# Substitutions in a nanobody designed against a bacterial acylphosphatase

The target is a bacterial acylphosphatase: MKRFRCYFSGRVQGVGFRFYVERAALGFPGLTGFVRNLADGRVEVVAEAEGPVLDAFLEALRGGDLGRNVRRLEVLEEKATGAFADFRITF

The starting nanobody, numbered sequentially rather than by an antibody scheme, is: QVQLVESGGGLVQVGGSLRLSCVVSGSRGDLKFVGWYRQAPGKRREMVADILGGKGTLYAGSVKGRFTISRDNAKKTSYLQMNNVKPEDTGVYYCRLFEGGWYWGQGTQVTVSS

The two are predicted to dock like this:
């Protein structure tokens, strides 16, 4: 069980990207966390799951139609805490 | 639009084997995120096996060593080989695919008899 804190830069706000992230997340086994817009124009995703599941989740986000909108992805690995019951869009 | 059709279900004796097939139509690329789930009567749908893109394959502990998921991207088909089946493997088996969203098939019934 790991936690990734991810920052997506590019044309990622106002294009449905958060809804795409949530839709993808709901189907990955044991994946929990949140996605939100940041004031600086980035999208932040925090996800907890087994490492291979997290890697596959990021691959899925980069591989779709909206993945072309992502100019930069920064990923920080953190210690998982089990803090999330599900995956949600937050504000 | 993406559609998934499962087949190969039926009645099988304890210890026997079945091969399930899931034919995908309308997908634009390889079946990168394809998996099999099952639902027994009165229970929640549970993961059986998932192909995780380029990151490997995940199996439920209850089927590990007995079931094998595979895919043939040329035929747009995923397979679930079920060996040494047990009564607890009885249920409706669904394939699913992620391609811009999650798509599910209608399911195929597997019934394990003693």
């Amino acid at each position: 069980m790991k936690r990734f804190r991810c920052y997506f830069s590019g044309r990622v706000q106002g294009v449905g990207f958060r809804f795409y992230v949530e839709r993808a997340a709901l189907g990955f086994p044991g994946l929990t966390g949140f996605v939100r817009n940041l004031a600086d124009g980035r999208v932040e995703v925090v996800a907890e799951a087994e490492g291979p599941v997290l890697d596959a989740f990021l691959e899925a986000l980069r591989g779709g139609d909206l993945g072309r909108n992502v100019r930069r992805l920064e990923v920080l690995e953190e210690k998982a805490t089990g803090a999330f019951a599900d995956f949600r869009i937050t504000f | 639009q993406v559609q998934l059709v499962e087949s190969g279900g039926g009645l099988v004796q304890v210890g026997g084997s079945l091969r399930l097939s899931c034919v995908v139509s309308g997908s634009r690329g390889d079946l990168k995120f394809v998996g099999w789930y099952r639902q027994a009567p009165g229970k929640r749908r549970e993961m059986v096996a998932d192909i995780l893109g380029g990151k490997g394959t995940l199996y439920a502990g209850s089927v590990k060593g007995r079931f094998t998921i595979s895919r043939d991207n040329a035929k747009k088909t995923s397979y679930l080989q079920m060996n040494n089946v047990k009564p607890e493997d009885t249920g409706v088996y669904y394939c699913r695919l992620f391609e811009g969203g999650w798509y599910w098939g209608q399911g195929t019934q597997v019934t394990v008899s003693s």

All structures and binding outcomes described here come from computational prediction, and none has been measured experimentally.

1. The first candidate carries G100D, with the starting design as the reference. G100, in the binder's CDR3, makes a hydrogen bond through its backbone to target R23. The result is a large predicted loss. D100 keeps that bond but brings its carboxylate close to target D65, and across the interface the backbone hydrogen bond from binder G54 to target E59 disappears. Repulsion between the two aspartates is the likely cause, and the reference is unchanged.

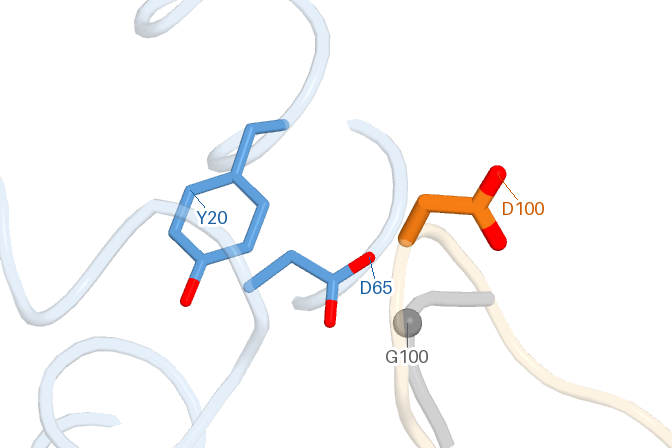
G100D near target Y20 and D65, with the old side chain in gray, the new one in orange and target residues in blue. In every panel, a dashed line is a polar contact in that particular model; the text goes by what most predictions agree on, which may be fewer bonds.

2. W102L replaces a CDR3 tryptophan that hydrogen bonds to the backbone of target R23 and A24 and lies against G27 and F28. This brings a large predicted loss. Leucine reaches only target L26 and G27, and binder G100 loses its bond to R23. An indole offers both a broad face and an NH donor, whereas leucine is smaller and has no polar group, so it probably cannot secure this end of the target helix.

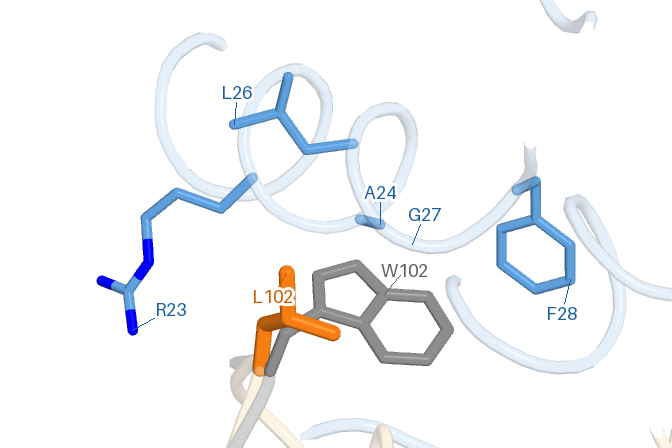
W102L with target R23, A24, L26, G27 and F28.

3. G101Q adds a side chain to the neighboring CDR3 glycine, which only grazes target R23. Predicted binding is essentially unchanged. The glutamine rests against R23 without forming a hydrogen bond. There is evidently room for it, but contact between two flexible polar side chains may be worth little, and G101 stays.

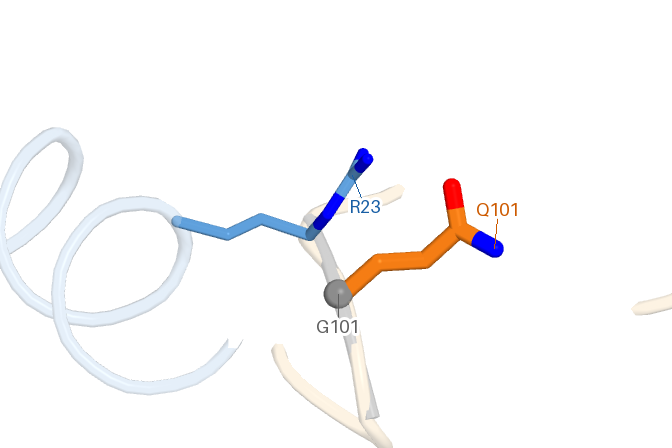
G101Q beside target R23.

4. In CDR1, K32R exchanges one positive residue for another where the lysine makes only marginal contact with target E59. The prediction shows neither gain nor loss. Arginine does form a salt bridge with E59, but surface ion pairs often barely repay the cost of displacing water and ordering long side chains, which may be the case here. The reference keeps K32.

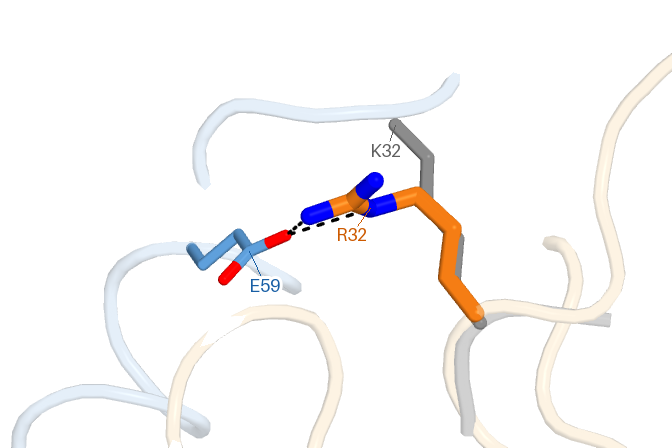
K32R and target E59.

5. G56T alters a CDR2 glycine that has no consistent contact with the target. The candidate gives a predicted gain and becomes the reference. T56 sits against target P52 and hydrogen bonds to its backbone. Nearby contacts rearrange: binder L52 leaves target P52 and A56 for F28, and binder K55 comes away from target D55. Threonine supplies a hydroxyl and a small nonpolar surface while limiting backbone freedom, so it may both engage the target and help settle the loop.

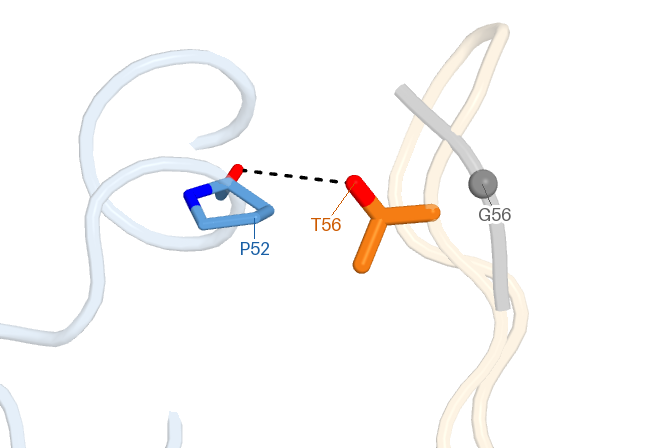
G56T next to target P52.

6. L52Y puts an aromatic ring in place of the CDR2 leucine that now rests on target F28. A predicted loss follows. Tyrosine contacts target V53 and A56 instead of F28, and binder R96 no longer lies against target G27. The larger, more rigid side chain seems not to fit the space that leucine occupies, and L52 is retained.

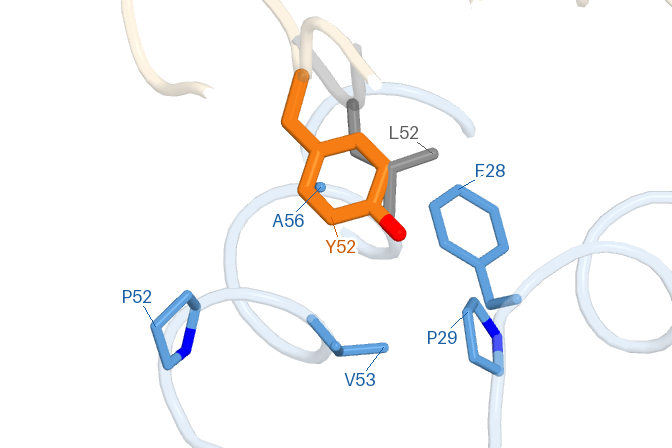
L52Y among target F28, P29, P52, V53 and A56.

7. G54E introduces an acid at the CDR2 glycine whose backbone hydrogen bonds to target E59. The candidate is predicted to bind about as well as the reference and is not adopted. The backbone bond survives, although the two glutamates are close and binder R96 loses its packing against target G27. Like charges are tolerated better here than at position 100, perhaps because the longer glutamate can turn its charge toward solvent.

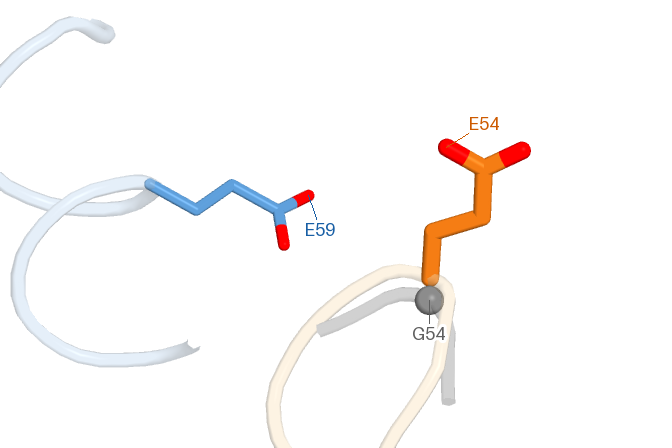
G54E with target E59.

8. R28T+K32E removes two positive charges from CDR1 and adds a negative one. In the reference, binder R28 brushes target D65 and binder K32 brushes target E59. The pair produces a large predicted loss. The binder can no longer be placed on the target with confidence, so no new contacts can be assigned. A plausible explanation is that the loop has become too negative for these acidic neighbors, although this candidate alone cannot divide the effect between the substitutions.

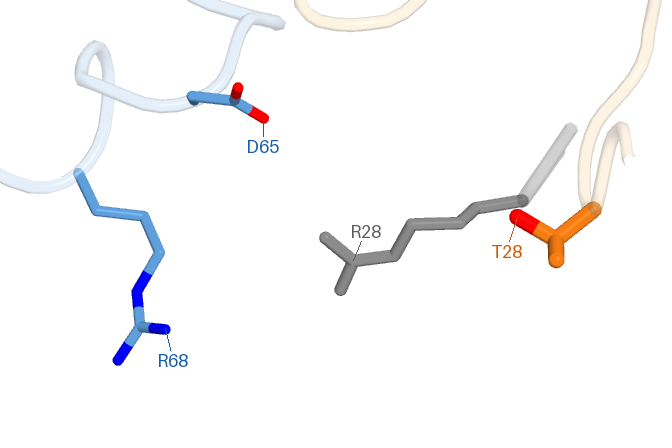
R28T, one substitution of the pair, with target D65 and R68.

9. R28T+F33N combines the same threonine, replacing the arginine at the fringe of target D65, with a change to a CDR1 phenylalanine that touches target F28, A56, E59 and A60. Predicted binding holds level, and the reference stands. T28 has no lasting contact, N33 touches only F28, and binder K32 gains a salt bridge to E59. That bridge may offset some lost packing, but the contacts do not fully explain the tolerance. Since R28T is accommodated here, K32E is the likelier source of the loss in candidate 8.

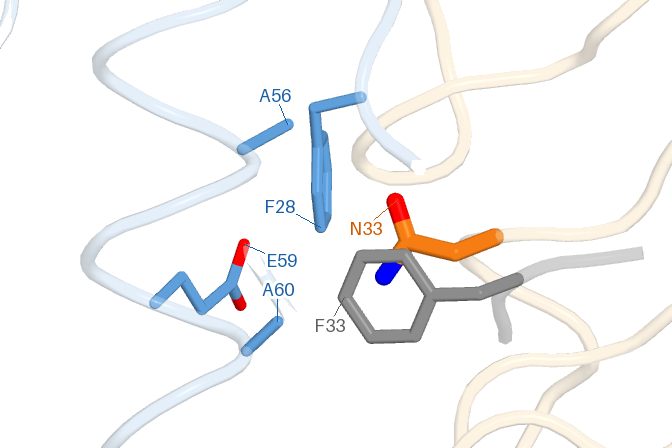
F33N, one substitution of the pair, with target F28, A56, E59 and A60.

10. L52Y+F98K changes both the CDR2 leucine on target F28 and a CDR3 phenylalanine nestled against target Y20, A24 and A60. The predicted loss is large, and no reliable binding arrangement emerges. L52Y alone caused a smaller loss, which suggests that F98K adds to the damage. Lysine would remove a ring from a mostly nonpolar patch and put a charge there, close to the positive R23 of the target.

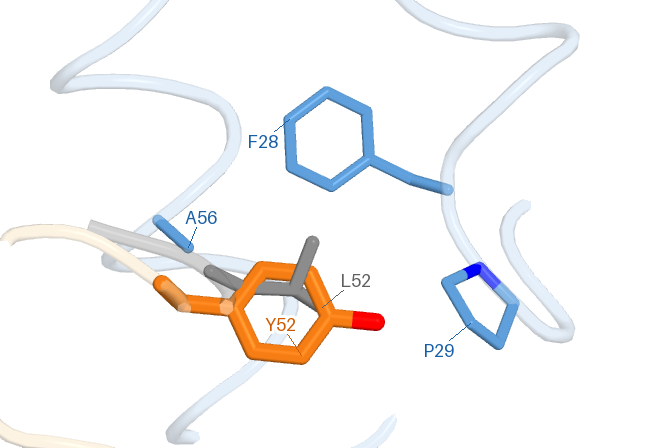
L52Y, with the candidate superimposed on the reference pose, near target F28, P29 and A56.

11. L52I swaps the leucine that meets target F28 for its isomer. The outcome is a large predicted loss. Like tyrosine, isoleucine contacts target V53 and A56 rather than F28, and a new salt bridge between binder K32 and target E59 does not compensate. Leucine and isoleucine have the same size and similar hydrophobicity, so shape probably matters: isoleucine branches closer to the backbone and presents its methyl groups differently.

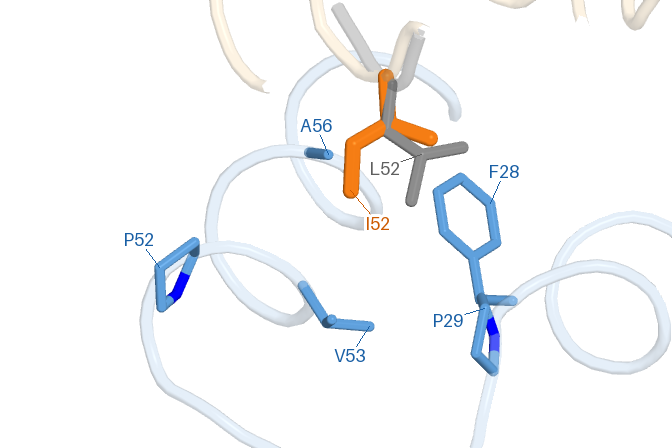
L52I among target F28, P29, P52, V53 and A56.

12. G54K+F98W changes the CDR2 glycine bonded through its backbone to target E59 and the CDR3 phenylalanine on target Y20, A24 and A60. Together they yield a predicted gain, and both enter the reference. W98 keeps the contacts of phenylalanine, extends to target R23 and adds a hydrogen bond to the backbone of A60. K54 has only slight contact with E59, and the backbone bond is absent. The larger ring and its NH donor offer an attractive explanation, but neither substitution is tested alone, and a positive charge near E59 may also contribute.

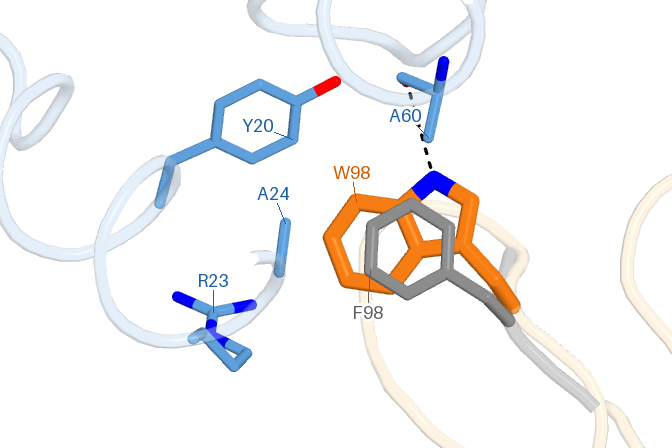
F98W, one substitution of the pair, with target Y20, R23, A24 and A60.

13. L58F enlarges a CDR2 leucine that lies against P29 in a target loop. It leads to a large predicted loss and is discarded. Phenylalanine contacts target V53 in place of P29. The ring may be too bulky to take the position of leucine, although this one exchange of contacts does not readily explain so large an effect.

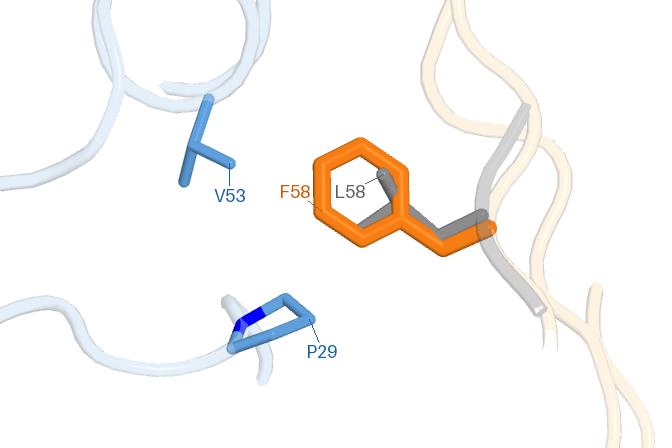
L58F with target P29 and V53.

14. R96S+G100P alters two CDR3 residues. Binder R96 lies against target G27 and hydrogen bonds to its backbone, while the backbone of binder G100 bonds to target R23. A large predicted loss results, with no dependable model of the complex. Serine is probably too short to reach G27, and proline restricts the backbone and could distort the turn that meets R23. Either substitution, or both, could be responsible.

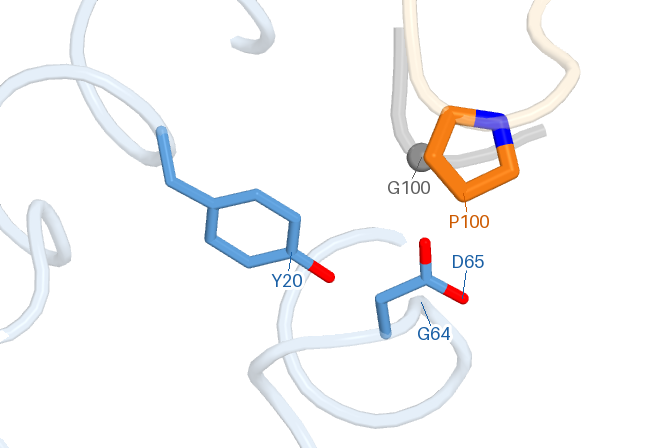
G100P, one substitution of the pair, with target Y20, G64 and D65.

15. L52H places a polar ring at the leucine that contacts target F28. The prediction is a large loss. Histidine still touches F28 and also reaches target A56, so simply maintaining the F28 contact is not enough. Its ring nitrogens may be poorly satisfied in these nonpolar surroundings. Taken with tyrosine and isoleucine, this suggests that the site favors both the shape and the hydrophobicity of leucine.

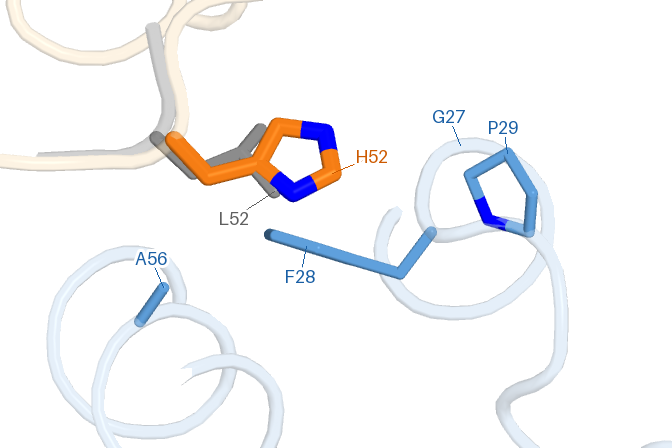
L52H with target G27, F28, P29 and A56.

16. G100N substitutes an amide for the CDR3 glycine whose backbone bonds to target R23. This gives a predicted gain, and the candidate becomes the reference. N100 preserves the R23 bond, packs against target D65 and hydrogen bonds to both its side chain and its backbone. Binder K54 also settles against target E59, restoring the backbone bond there. The comparison with candidate 1 is instructive, although the references differ. Asparagine and aspartate are nearly the same shape, but the neutral amide can donate hydrogen bonds to D65, whereas the carboxylate would be expected to repel it.

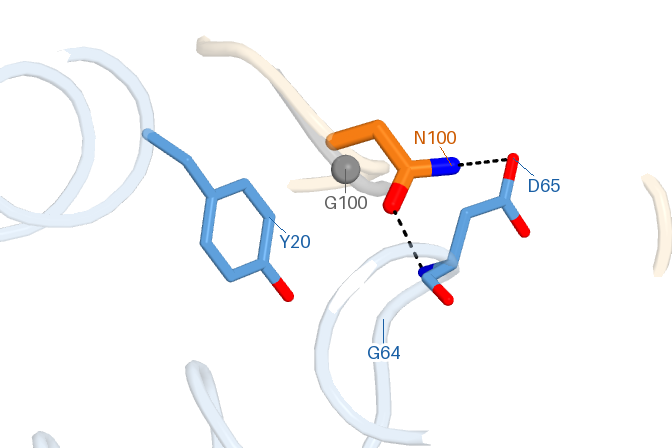
G100N with target Y20, G64 and D65.

17. W102V puts a small branched residue in place of the tryptophan that bonds to the backbone of target R23 and A24 and covers G27 and F28. The candidate shows a large predicted loss, and its position on the target is uncertain. Valine, like leucine, lacks both the broad ring and the hydrogen bond donor. The two results point to W102 as an anchor, without showing which of these features matters more.

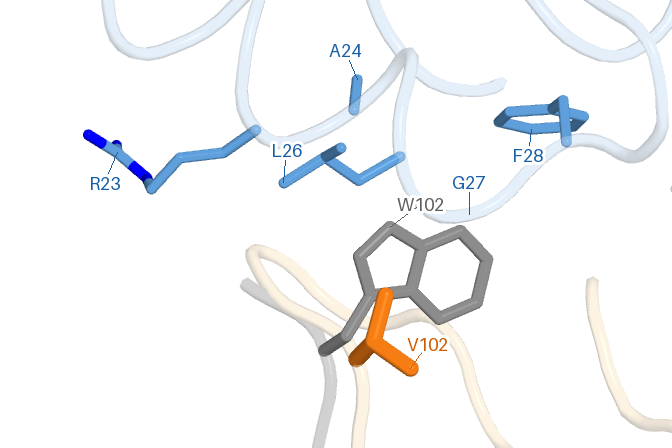
W102V with target R23, A24, L26, G27 and F28.

The best design is candidate 16, which carries G54K+G56T+F98W+G100N. It shows a large predicted gain over the starting nanobody, and its interface is modelled with confidence.

Its sequence is: QVQLVESGGGLVQVGGSLRLSCVVSGSRGDLKFVGWYRQAPGKRREMVADILGKKTTLYAGSVKGRFTISRDNAKKTSYLQMNNVKPEDTGVYYCRLWENGWYWGQGTQVTVSS

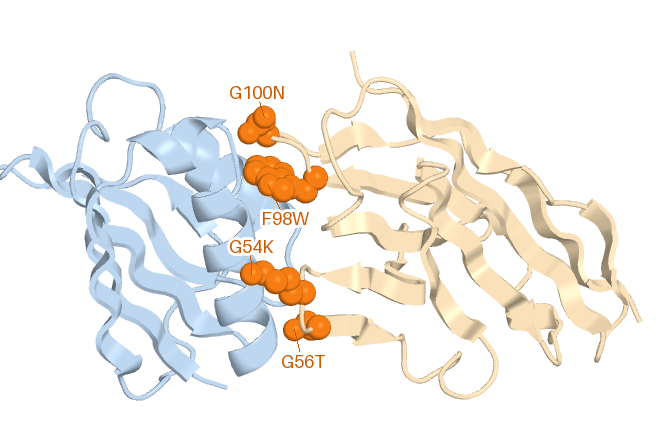
The final complex, with the target in pale blue, the binder in pale orange and the side chains that differ from the start as orange spheres.

Against this target, the predictions favor a CDR3 that combines aromatic packing with hydrogen bonds to the target backbone. Binder W102 covers target G27 and F28 and bonds to R23 and A24. Binder W98, introduced together with K54, fills the patch formed by target Y20, R23, A24 and A60. Position 100 favors a neutral amide that can bond to target D65. Binder R96 holds the backbone of target G27, although its contribution is not tested alone.

In CDR2, the predictions favor leucine at 52 against target F28 and leucine over phenylalanine at 58. Threonine is preferred to glycine at 56, even though neither T56 nor L58 is among the steady contacts of the final model. Position 54 is more permissive and can bond to target E59 through its backbone. In CDR1, F33 spans target F28, A56, E59 and A60, but gives way to asparagine without a predicted loss when paired with R28T. Extra contacts from arginine at 32 or glutamine at 101 bring no predicted gain.

The predictions disfavor an acid at binder position 100 and probably at 32, aliphatic residues in place of W102, and rings or isoleucine at 52. Lysine at 98 and the combination R96S+G100P are also best avoided, though the evidence for these comes only from paired substitutions.